An aspartate on a strand of the ribosome maturation factor RimM, from Chloroflexota, stood at the centre of this site. It offered the starting nanobody both a negative charge for salt bridges and a backbone to pair with the CDR3 loop.

Target sequence: MVVGKLRHPHGVRGEILLEVITDFPERLQPGVTVLVGEEHQPLRILSRRGHNKGLLVRFNEYTTPETVGVLRNSLVYVTTSDRPPLPEGEYYHHQLLWLRVLDDDGHDLGRIIEILSTGANDIYVVRGESGPDILLPAIDAVIREIDLENGLIHAHLLPGLI

Starting nanobody: QVQLQESGGGLVQPGGSLRLSCAASGDIFLFDSVGWYRQAPGHQRELVAVKNRGGITNYTESVKGRFTISRDNARKMVYLQMNSLKPEDTAVYYCNAERVFRLFGNDIVLQYWGQGTQVTVSS

Predicted complex (target, then binder):
Amino acid sequence: MVVGKLRHPHGVRGEILLEVITDFPERLQPGVTVLVGEEHQPLRILSRRGHNKGLLVRFNEYTTPETVGVLRNSLVYVTTSDRPPLPEGEYYHHQLLWLRVLDDDGHDLGRIIEILSTGANDIYVVRGESGPDILLPAIDAVIREIDLENGLIHAHLLPGLI
Amino acid sequence: QVQLQESGGGLVQPGGSLRLSCAASGDIFLFDSVGWYRQAPGHQRELVAVKNRGGITNYTESVKGRFTISRDNARKMVYLQMNSLKPEDTAVYYCNAERVFRLFGNDIVLQYWGQGTQVTVSS
Repeated sequence: MVVGKLRHPHGVRGEILLEVITDFPERLQPGVTVLVGEEHQPLRILSRRGHNKGLLVRFNEYTTPETVGVLRNSLVYVTTSDRPPLPEGEYYHHQLLWLRVLDDDGHDLGRIIEILSTGANDIYVVRGESGPDILLPAIDAVIREIDLENGLIHAHLLPGLI
Repeated sequence: QVQLQESGGGLVQPGGSLRLSCAASGDIFLFDSVGWYRQAPGHQRELVAVKNRGGITNYTESVKGRFTISRDNARKMVYLQMNSLKPEDTAVYYCNAERVFRLFGNDIVLQYWGQGTQVTVSS
């Protein structure tokens, strides 16, 4: 998954500007390994800080402006997970974030922007174009289908749920 | 739990400028609105600026044209650019954020507040 594009080196310690394409840049934390360029070179994020046009990042493997400059204009990718595969019917939160949620009538309720863990079941926070966020309990009575290939979730709205 | 921390306050001469910053411990794109309030000694806390998630801004009349609220989701920051400062702008400025959920036909509002930062405008 493409999360950004590397631009110009900044400073003297090998920082390079990452133009952020992902809506979830908080996943790009120190210690995370990303894949860079057409060859998907694995690079570990050493540090990050905010910048006007994105993030200034340092990679463990590139410590000077001269060396990091070779990464200019490279796309940055992440793997879908650093965790083991889950049993069928179970999902990591990153797999579900940003999926479109449709009701029984095909109405677009919006996208999952957050998943709350409550111990008993997860709650999907769904954001439409306007209005309050909708809280959907992640139970079989409500979540009828998760279609990762098409990026869709089909939900049944219990009476009074919204 | 999201925490908000303001910075950038200080002493400035009339006509000067300051930029207030508000750092959030969590993702600020989740908020329905972000804003700034201020409280002068002996006065109630009052709204200064608010920006909703649709990008619509609202300012109290006394700061229109002089103050600009902005947000940076990637950096988890909310800003207040204050230009042409006047002595009546002297106050403690507070960062605020709100989330609104719909649950069982009701809207639930959660508010988050910073600790405040002092702005003093004097010659």

Every structure and binding verdict here came from computation, with no experimental measurement behind it. Residues are numbered sequentially along each chain, not by an antibody scheme, and belong to the binder unless assigned to the target.

## Variant 1: positions 27 and 30

CDR1 took Asp27 to Trp and Leu30 to Met. Asp27 had no steady partner, while Leu30 lay against target Ile113 and Glu114. In this variant, predicted binding was weaker than in the running best, the starting design. The model could not place it reliably, leaving the cause open.

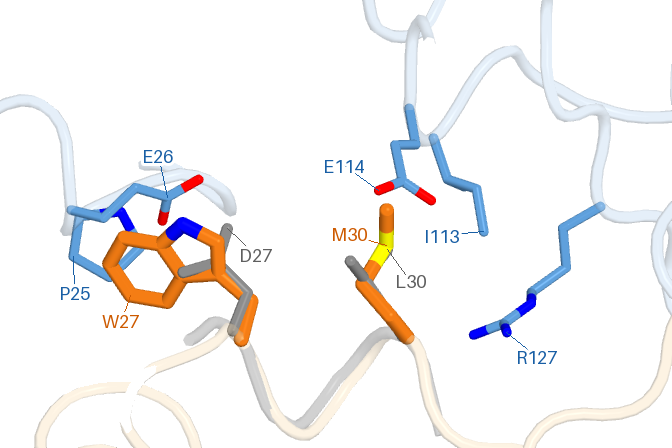
Leu30 to Met and Asp27 to Trp, overlaid near target Pro25, Glu26, Ile113 and Glu114, with old side chains gray, new ones orange and target residues blue. In every panel, a dashed line is a polar contact in that particular model; a bond that most other predictions lack is treated as absent in the text.

## Variant 2: positions 27 and 103

Asp27 to Gly accompanied Leu103 to Trp in CDR3, where the leucine grazed target Leu135 and Leu161. Predicted affinity stayed about level with the running best, so neither was kept. Gly27's backbone hydrogen-bonded to target Glu39, and Trp103 covered target Ile123, Leu135 and Pro137. Losses elsewhere, including Arg53's salt bridge, may have offset these gains.

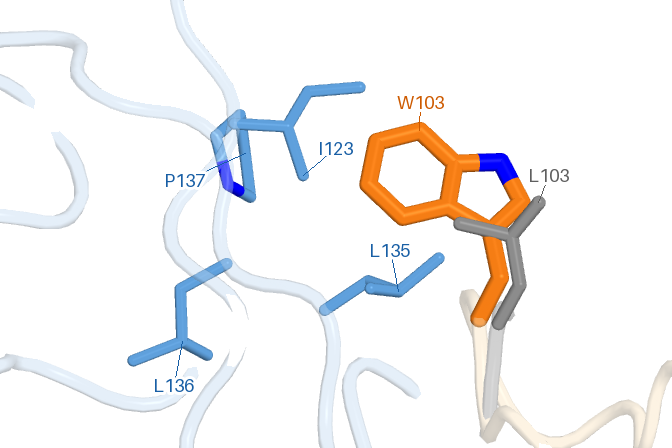
Leu103 to Trp, overlaid near target Ile123, Leu135 and Pro137.

## Variant 3: position 100

Val100 to Glu changed a CDR3 residue that rested on target Pro132 and paired backbones with target Asp133. The mutation made predicted binding weaker. No dependable pose emerged, but a carboxylate plausibly suited neither the nonpolar proline nor the acidic aspartate.

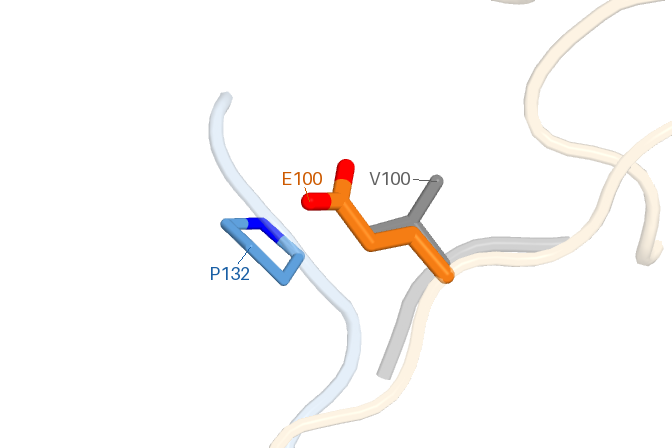
Val100 to Glu, overlaid near target Pro132.

## Variant 4: positions 32 and 104

Asp32 to Val removed a CDR1 charge near target Asp133, and Phe104 to Leu altered a CDR3 residue whose backbone bonded to target Gly160. Modelled binding worsened. With the geometry uncertain, neither mutation could be singled out.

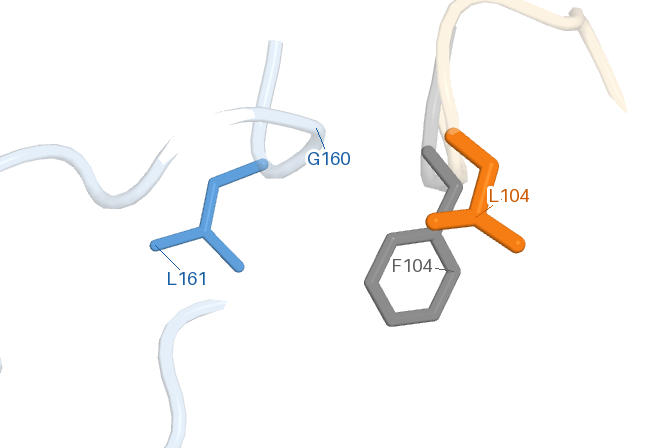
Phe104 to Leu beside target Gly160 and Leu161.

## Variant 5: positions 99 and 103

Arg99 to Ile came with Leu103 to Phe. In CDR3, Arg99 formed salt bridges with target Glu114 and Asp133, whereas Leu103 made only glancing contact. The pair rendered the binder far less potent in prediction. Its placement was unresolved, but the missing arginine was the likelier cause, since position 103 had already tolerated an aromatic ring.

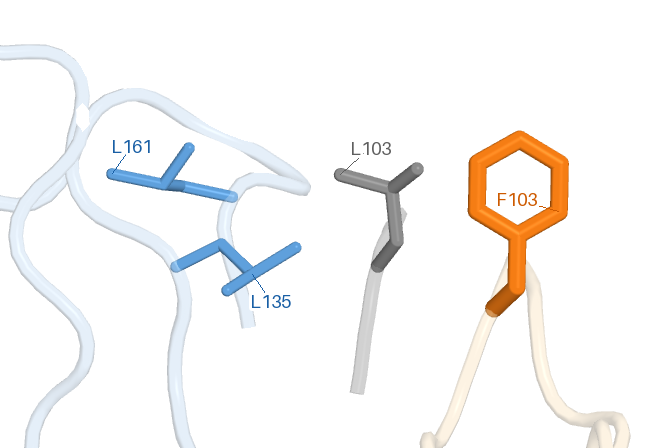
Leu103 to Phe, overlaid near target Leu135 and Leu161.

## Variant 6: positions 53 and 103

Arg53 to Lys in CDR2 joined Leu103 to Tyr. The arginine touched target Arg127, Gly131 and Asp133. In this variant, computed binding was about as strong as in the running best, which stayed. Lysine, also positive, preserved those contacts, and Tyr103 leaned on target Leu135. Arg99 lost its bridge to target Asp133, perhaps cancelling any gain.

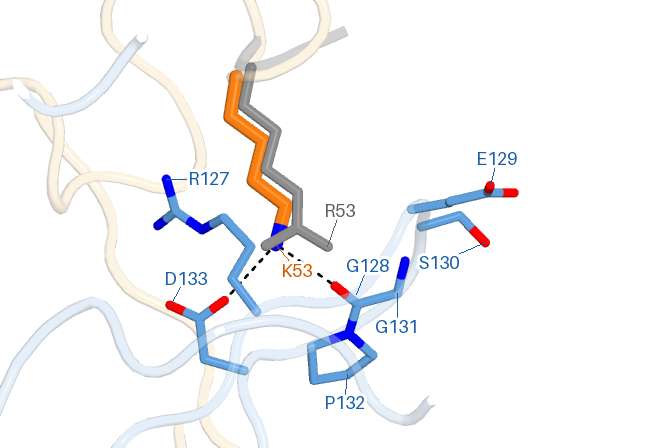
Arg53 to Lys beside target Arg127 through Asp133.

## Variant 7: positions 104 and 107

CDR3 took Phe104 to Ile and Asp107 to Met. Phe104 bonded to the backbone of target Gly160, and Asp107 brushed target Pro132. Predicted affinity sank below the running best, with no trustworthy pose. Taken with variant 4, this hinted that position 104 preferred a ring, though neither test isolated it.

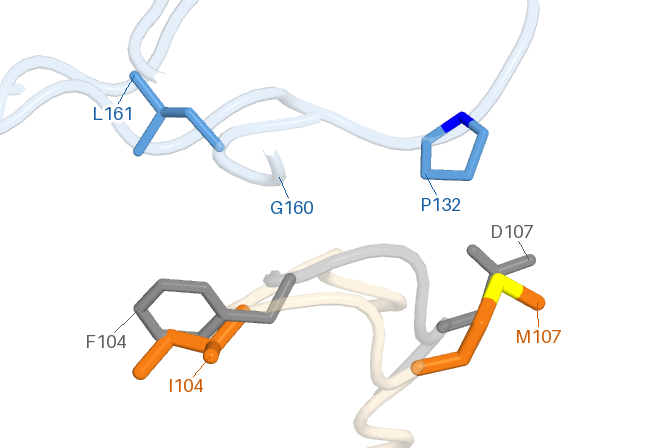
Phe104 to Ile and Asp107 to Met, overlaid near target Pro132, Gly160 and Leu161.

## Variant 8: positions 53, 102, 103 and 104

Arg53 to Lys was combined with Arg102 to Leu, Leu103 to Trp and Phe104 to Trp. Arg102 lay against target Pro132 and Ile162 and paired backbones with target Asp133, while its two neighbours packed little. Together the mutations made predicted binding stronger, and all four entered the running best.

Leu102 added contact with target Ile134 and a backbone bond to target Leu135. Trp103 covered target Leu135 and Pro137, and Trp104 spread over target Leu158, Gly160 and Leu161. Fuller burial of this nonpolar surface probably helped. Lys53 and Trp103 had each appeared in level variants, pointing to positions 102 and 104 or to the combination.

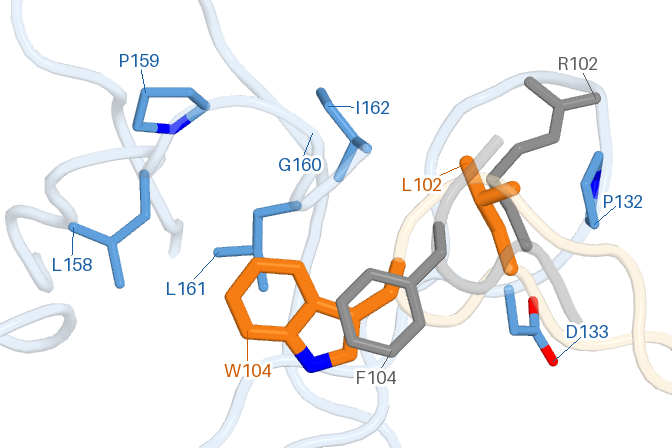
Arg102 to Leu and Phe104 to Trp beside target Pro132, Asp133 and Leu158 through Ile162.

## Variant 9: position 32

Asp32 to Asn changed a residue that now only skimmed target Arg127 and Gly131. Predicted binding improved greatly, giving a new running best. Asn32 also lightly touched target Pro132 and Asp133, and Lys53 gained contact with target Ser130.

Such small changes hardly explained the size of the gain. A neutral amide may have eased lingering repulsion from target Asp133 while staying polar. Valine had also removed the charge in variant 4, but it was nonpolar and came with a second mutation.

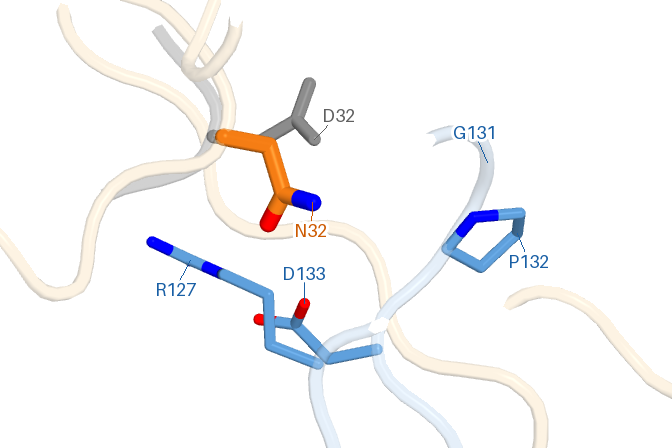
Asp32 to Asn beside target Arg127, Gly131, Pro132 and Asp133.

## Variant 10: positions 29, 30, 31 and 105

The mutations were Phe29 to Val, Leu30 to Thr, Phe31 to Lys and Gly105 to Asp. Phe29 and Leu30 together covered target Trp98, Ile113 and Glu114, Phe31 grazed target Arg127, and Gly105 paired backbones with target Gly160. The set rendered the binder far less potent in the model. No pose was convincing, though shrinking CDR1's nonpolar side chains may have contributed.

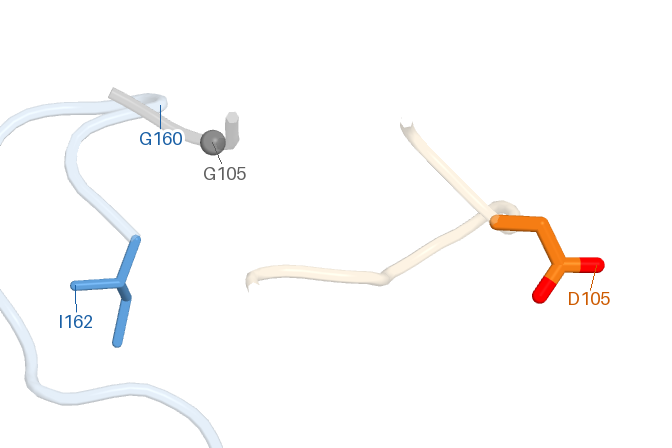
Gly105 to Asp, overlaid near target Gly160 and Ile162.

## Variant 11: positions 32, 101, 102 and 105

Asn32 to Leu came with Phe101 to His, Leu102 to Ile and Gly105 to Ile. Phe101 sat on target Val125, Asp133 and Leu135, and Leu102 paired with the target strand. In this variant, expected binding was far weaker than in the running best. Its contacts could not be established, but a more polar ring or the loss of glycine's flexibility could have unsettled CDR3.

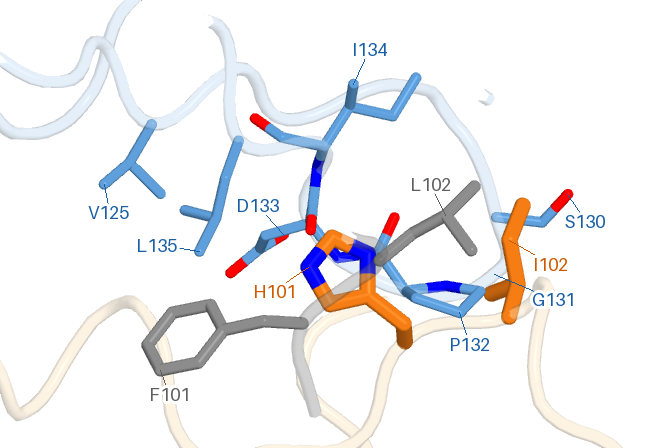
Leu102 to Ile and Phe101 to His, overlaid near target Val125 and Pro132 through Leu135.

## Variant 12: positions 30, 31, 100 and 101

This variant carried Leu30 to Ile, Phe31 to Gln, Val100 to Leu and Phe101 to Tyr. The old residues' target partners included Ile113, Arg127, Pro132 and Val125, respectively. Predicted affinity fell far below the running best, and the binder had no clear placement. Most of these changes were conservative, so exact shape may have mattered.

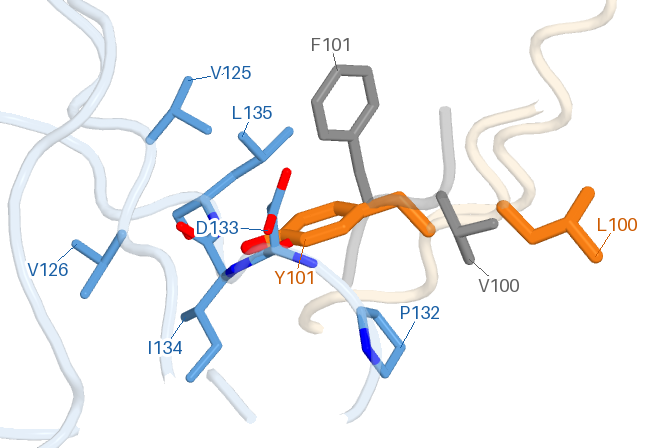
Phe101 to Tyr and Val100 to Leu, overlaid near target Val125, Pro132 and Leu135.

## Variant 13: positions 53 and 107

Lys53 to Arg was paired with Asp107 to Asn. Lys53 lay along target Arg127 and Ser130 and bridged to target Asp133, while Asp107 just reached target Pro132. The pair made modelled binding stronger and joined the running best.

Arg53 lacked the salt bridge but hydrogen-bonded to the backbone of target Gly128 as well as Gly131. Asn107 remained peripheral. Arginine's extra hydrogen-bond donors may have suited this loop, but lysine had seemed equivalent in variant 6, so removing a negative charge may equally have helped.

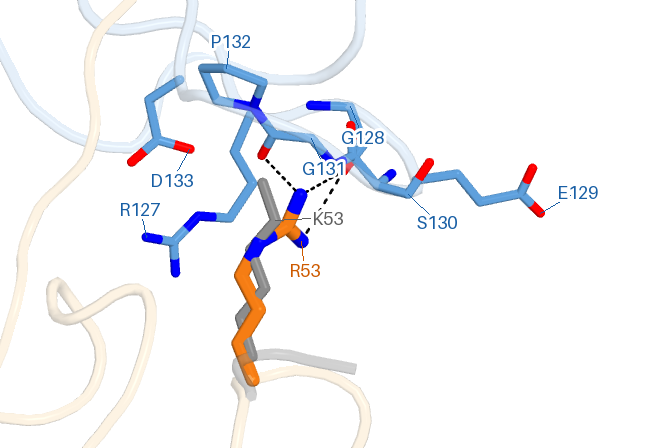
Lys53 to Arg beside target Arg127 through Asp133.

## Variant 14: positions 29 and 103

Phe29 to Ile and Trp103 to Leu replaced two aromatics, the first on target Trp98 and Ile113, the second on target Leu135 and Pro137. Predicted binding worsened sharply. Ile29 kept only its backbone bond to target Arg127, and Leu103 no longer packed against target Pro137. Lost nonpolar coverage was the likely cause, though the two effects could not be separated.

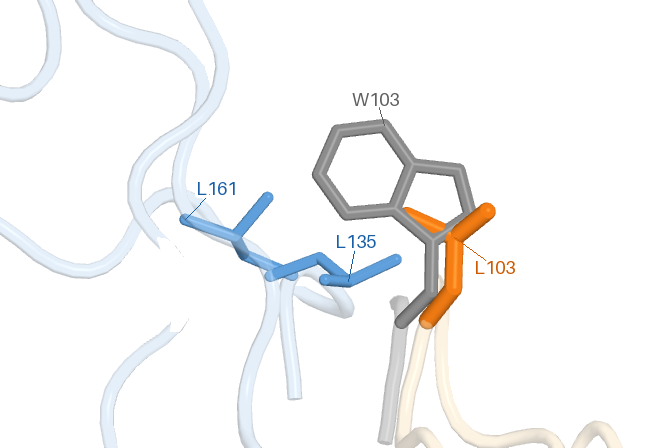
Trp103 to Leu, overlaid near target Leu135 and Leu161.

## Variant 15: position 101

Phe101 to Arg alone replaced the ring lying on target Val125, Asp133 and Leu135. It rendered the binder far less potent in prediction. No reliable structure resulted, but burying a charge between valine and leucine probably cost more than the nearby aspartate could repay.

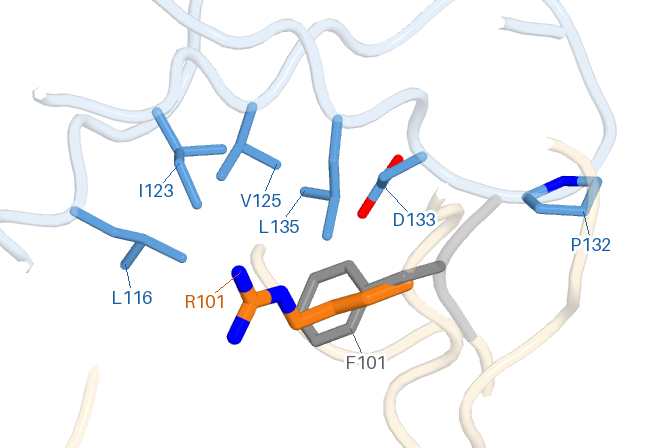
Phe101 to Arg, overlaid near target Ile123, Val125, Asp133 and Leu135.

## Variant 16: positions 29, 101, 102 and 107

Phe29 to Tyr came with Phe101 to Met, Leu102 to Tyr and Asn107 to Pro. Their target partners had included Trp98, Val125, Ile134 and, faintly, Pro132. In this variant, computed binding was far weaker than in the running best. The pose was too uncertain to explain why, although several well-packed positions had changed at once.

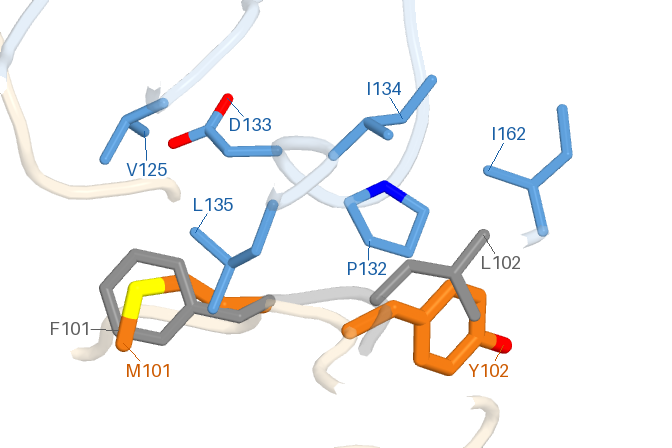
Leu102 to Tyr and Phe101 to Met, overlaid near target Val125, Ile134, Leu135 and Ile162.

## What the predictions favored

Variant 13 was the overall best, with a confidently modelled interface and far stronger predicted binding than the start. It carried Asp32 to Asn, Arg102 to Leu, Leu103 to Trp, Phe104 to Trp and Asp107 to Asn.

Final nanobody: QVQLQESGGGLVQPGGSLRLSCAASGDIFLFNSVGWYRQAPGHQRELVAVKNRGGITNYTESVKGRFTISRDNARKMVYLQMNSLKPEDTAVYYCNAERVFLWWGNNIVLQYWGQGTQVTVSS

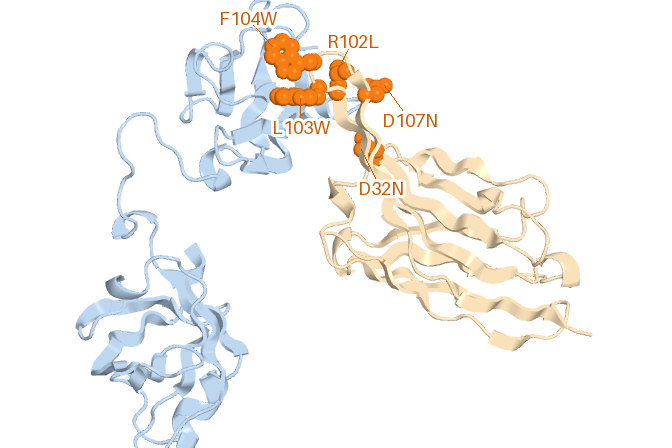
The final complex, with the target pale blue, the binder pale orange and side chains differing from the start as orange spheres.

The predictions favored a CDR3 that paired its backbone with target Asp133, Leu135, Gly160 and Leu161 while covering the surrounding nonpolar surface. That meant Val100, Phe101, Leu102, large aromatics at 103 and 104, and Gly105. In CDR1, Phe29 and Leu30 covered the patch around target Trp98 and Ile113. Polar support came from Arg99 against target Glu114 and from a positive residue at 53 along the target's loop, with neutral amides at 32 and 107.

The clearest things to avoid, each tested alone, were an acid at 32 or 100 and arginine at 101. Combined mutations also argued, less directly, against removing Arg99, shrinking the aromatics at 29, 103 and 104, or giving Gly105 a side chain.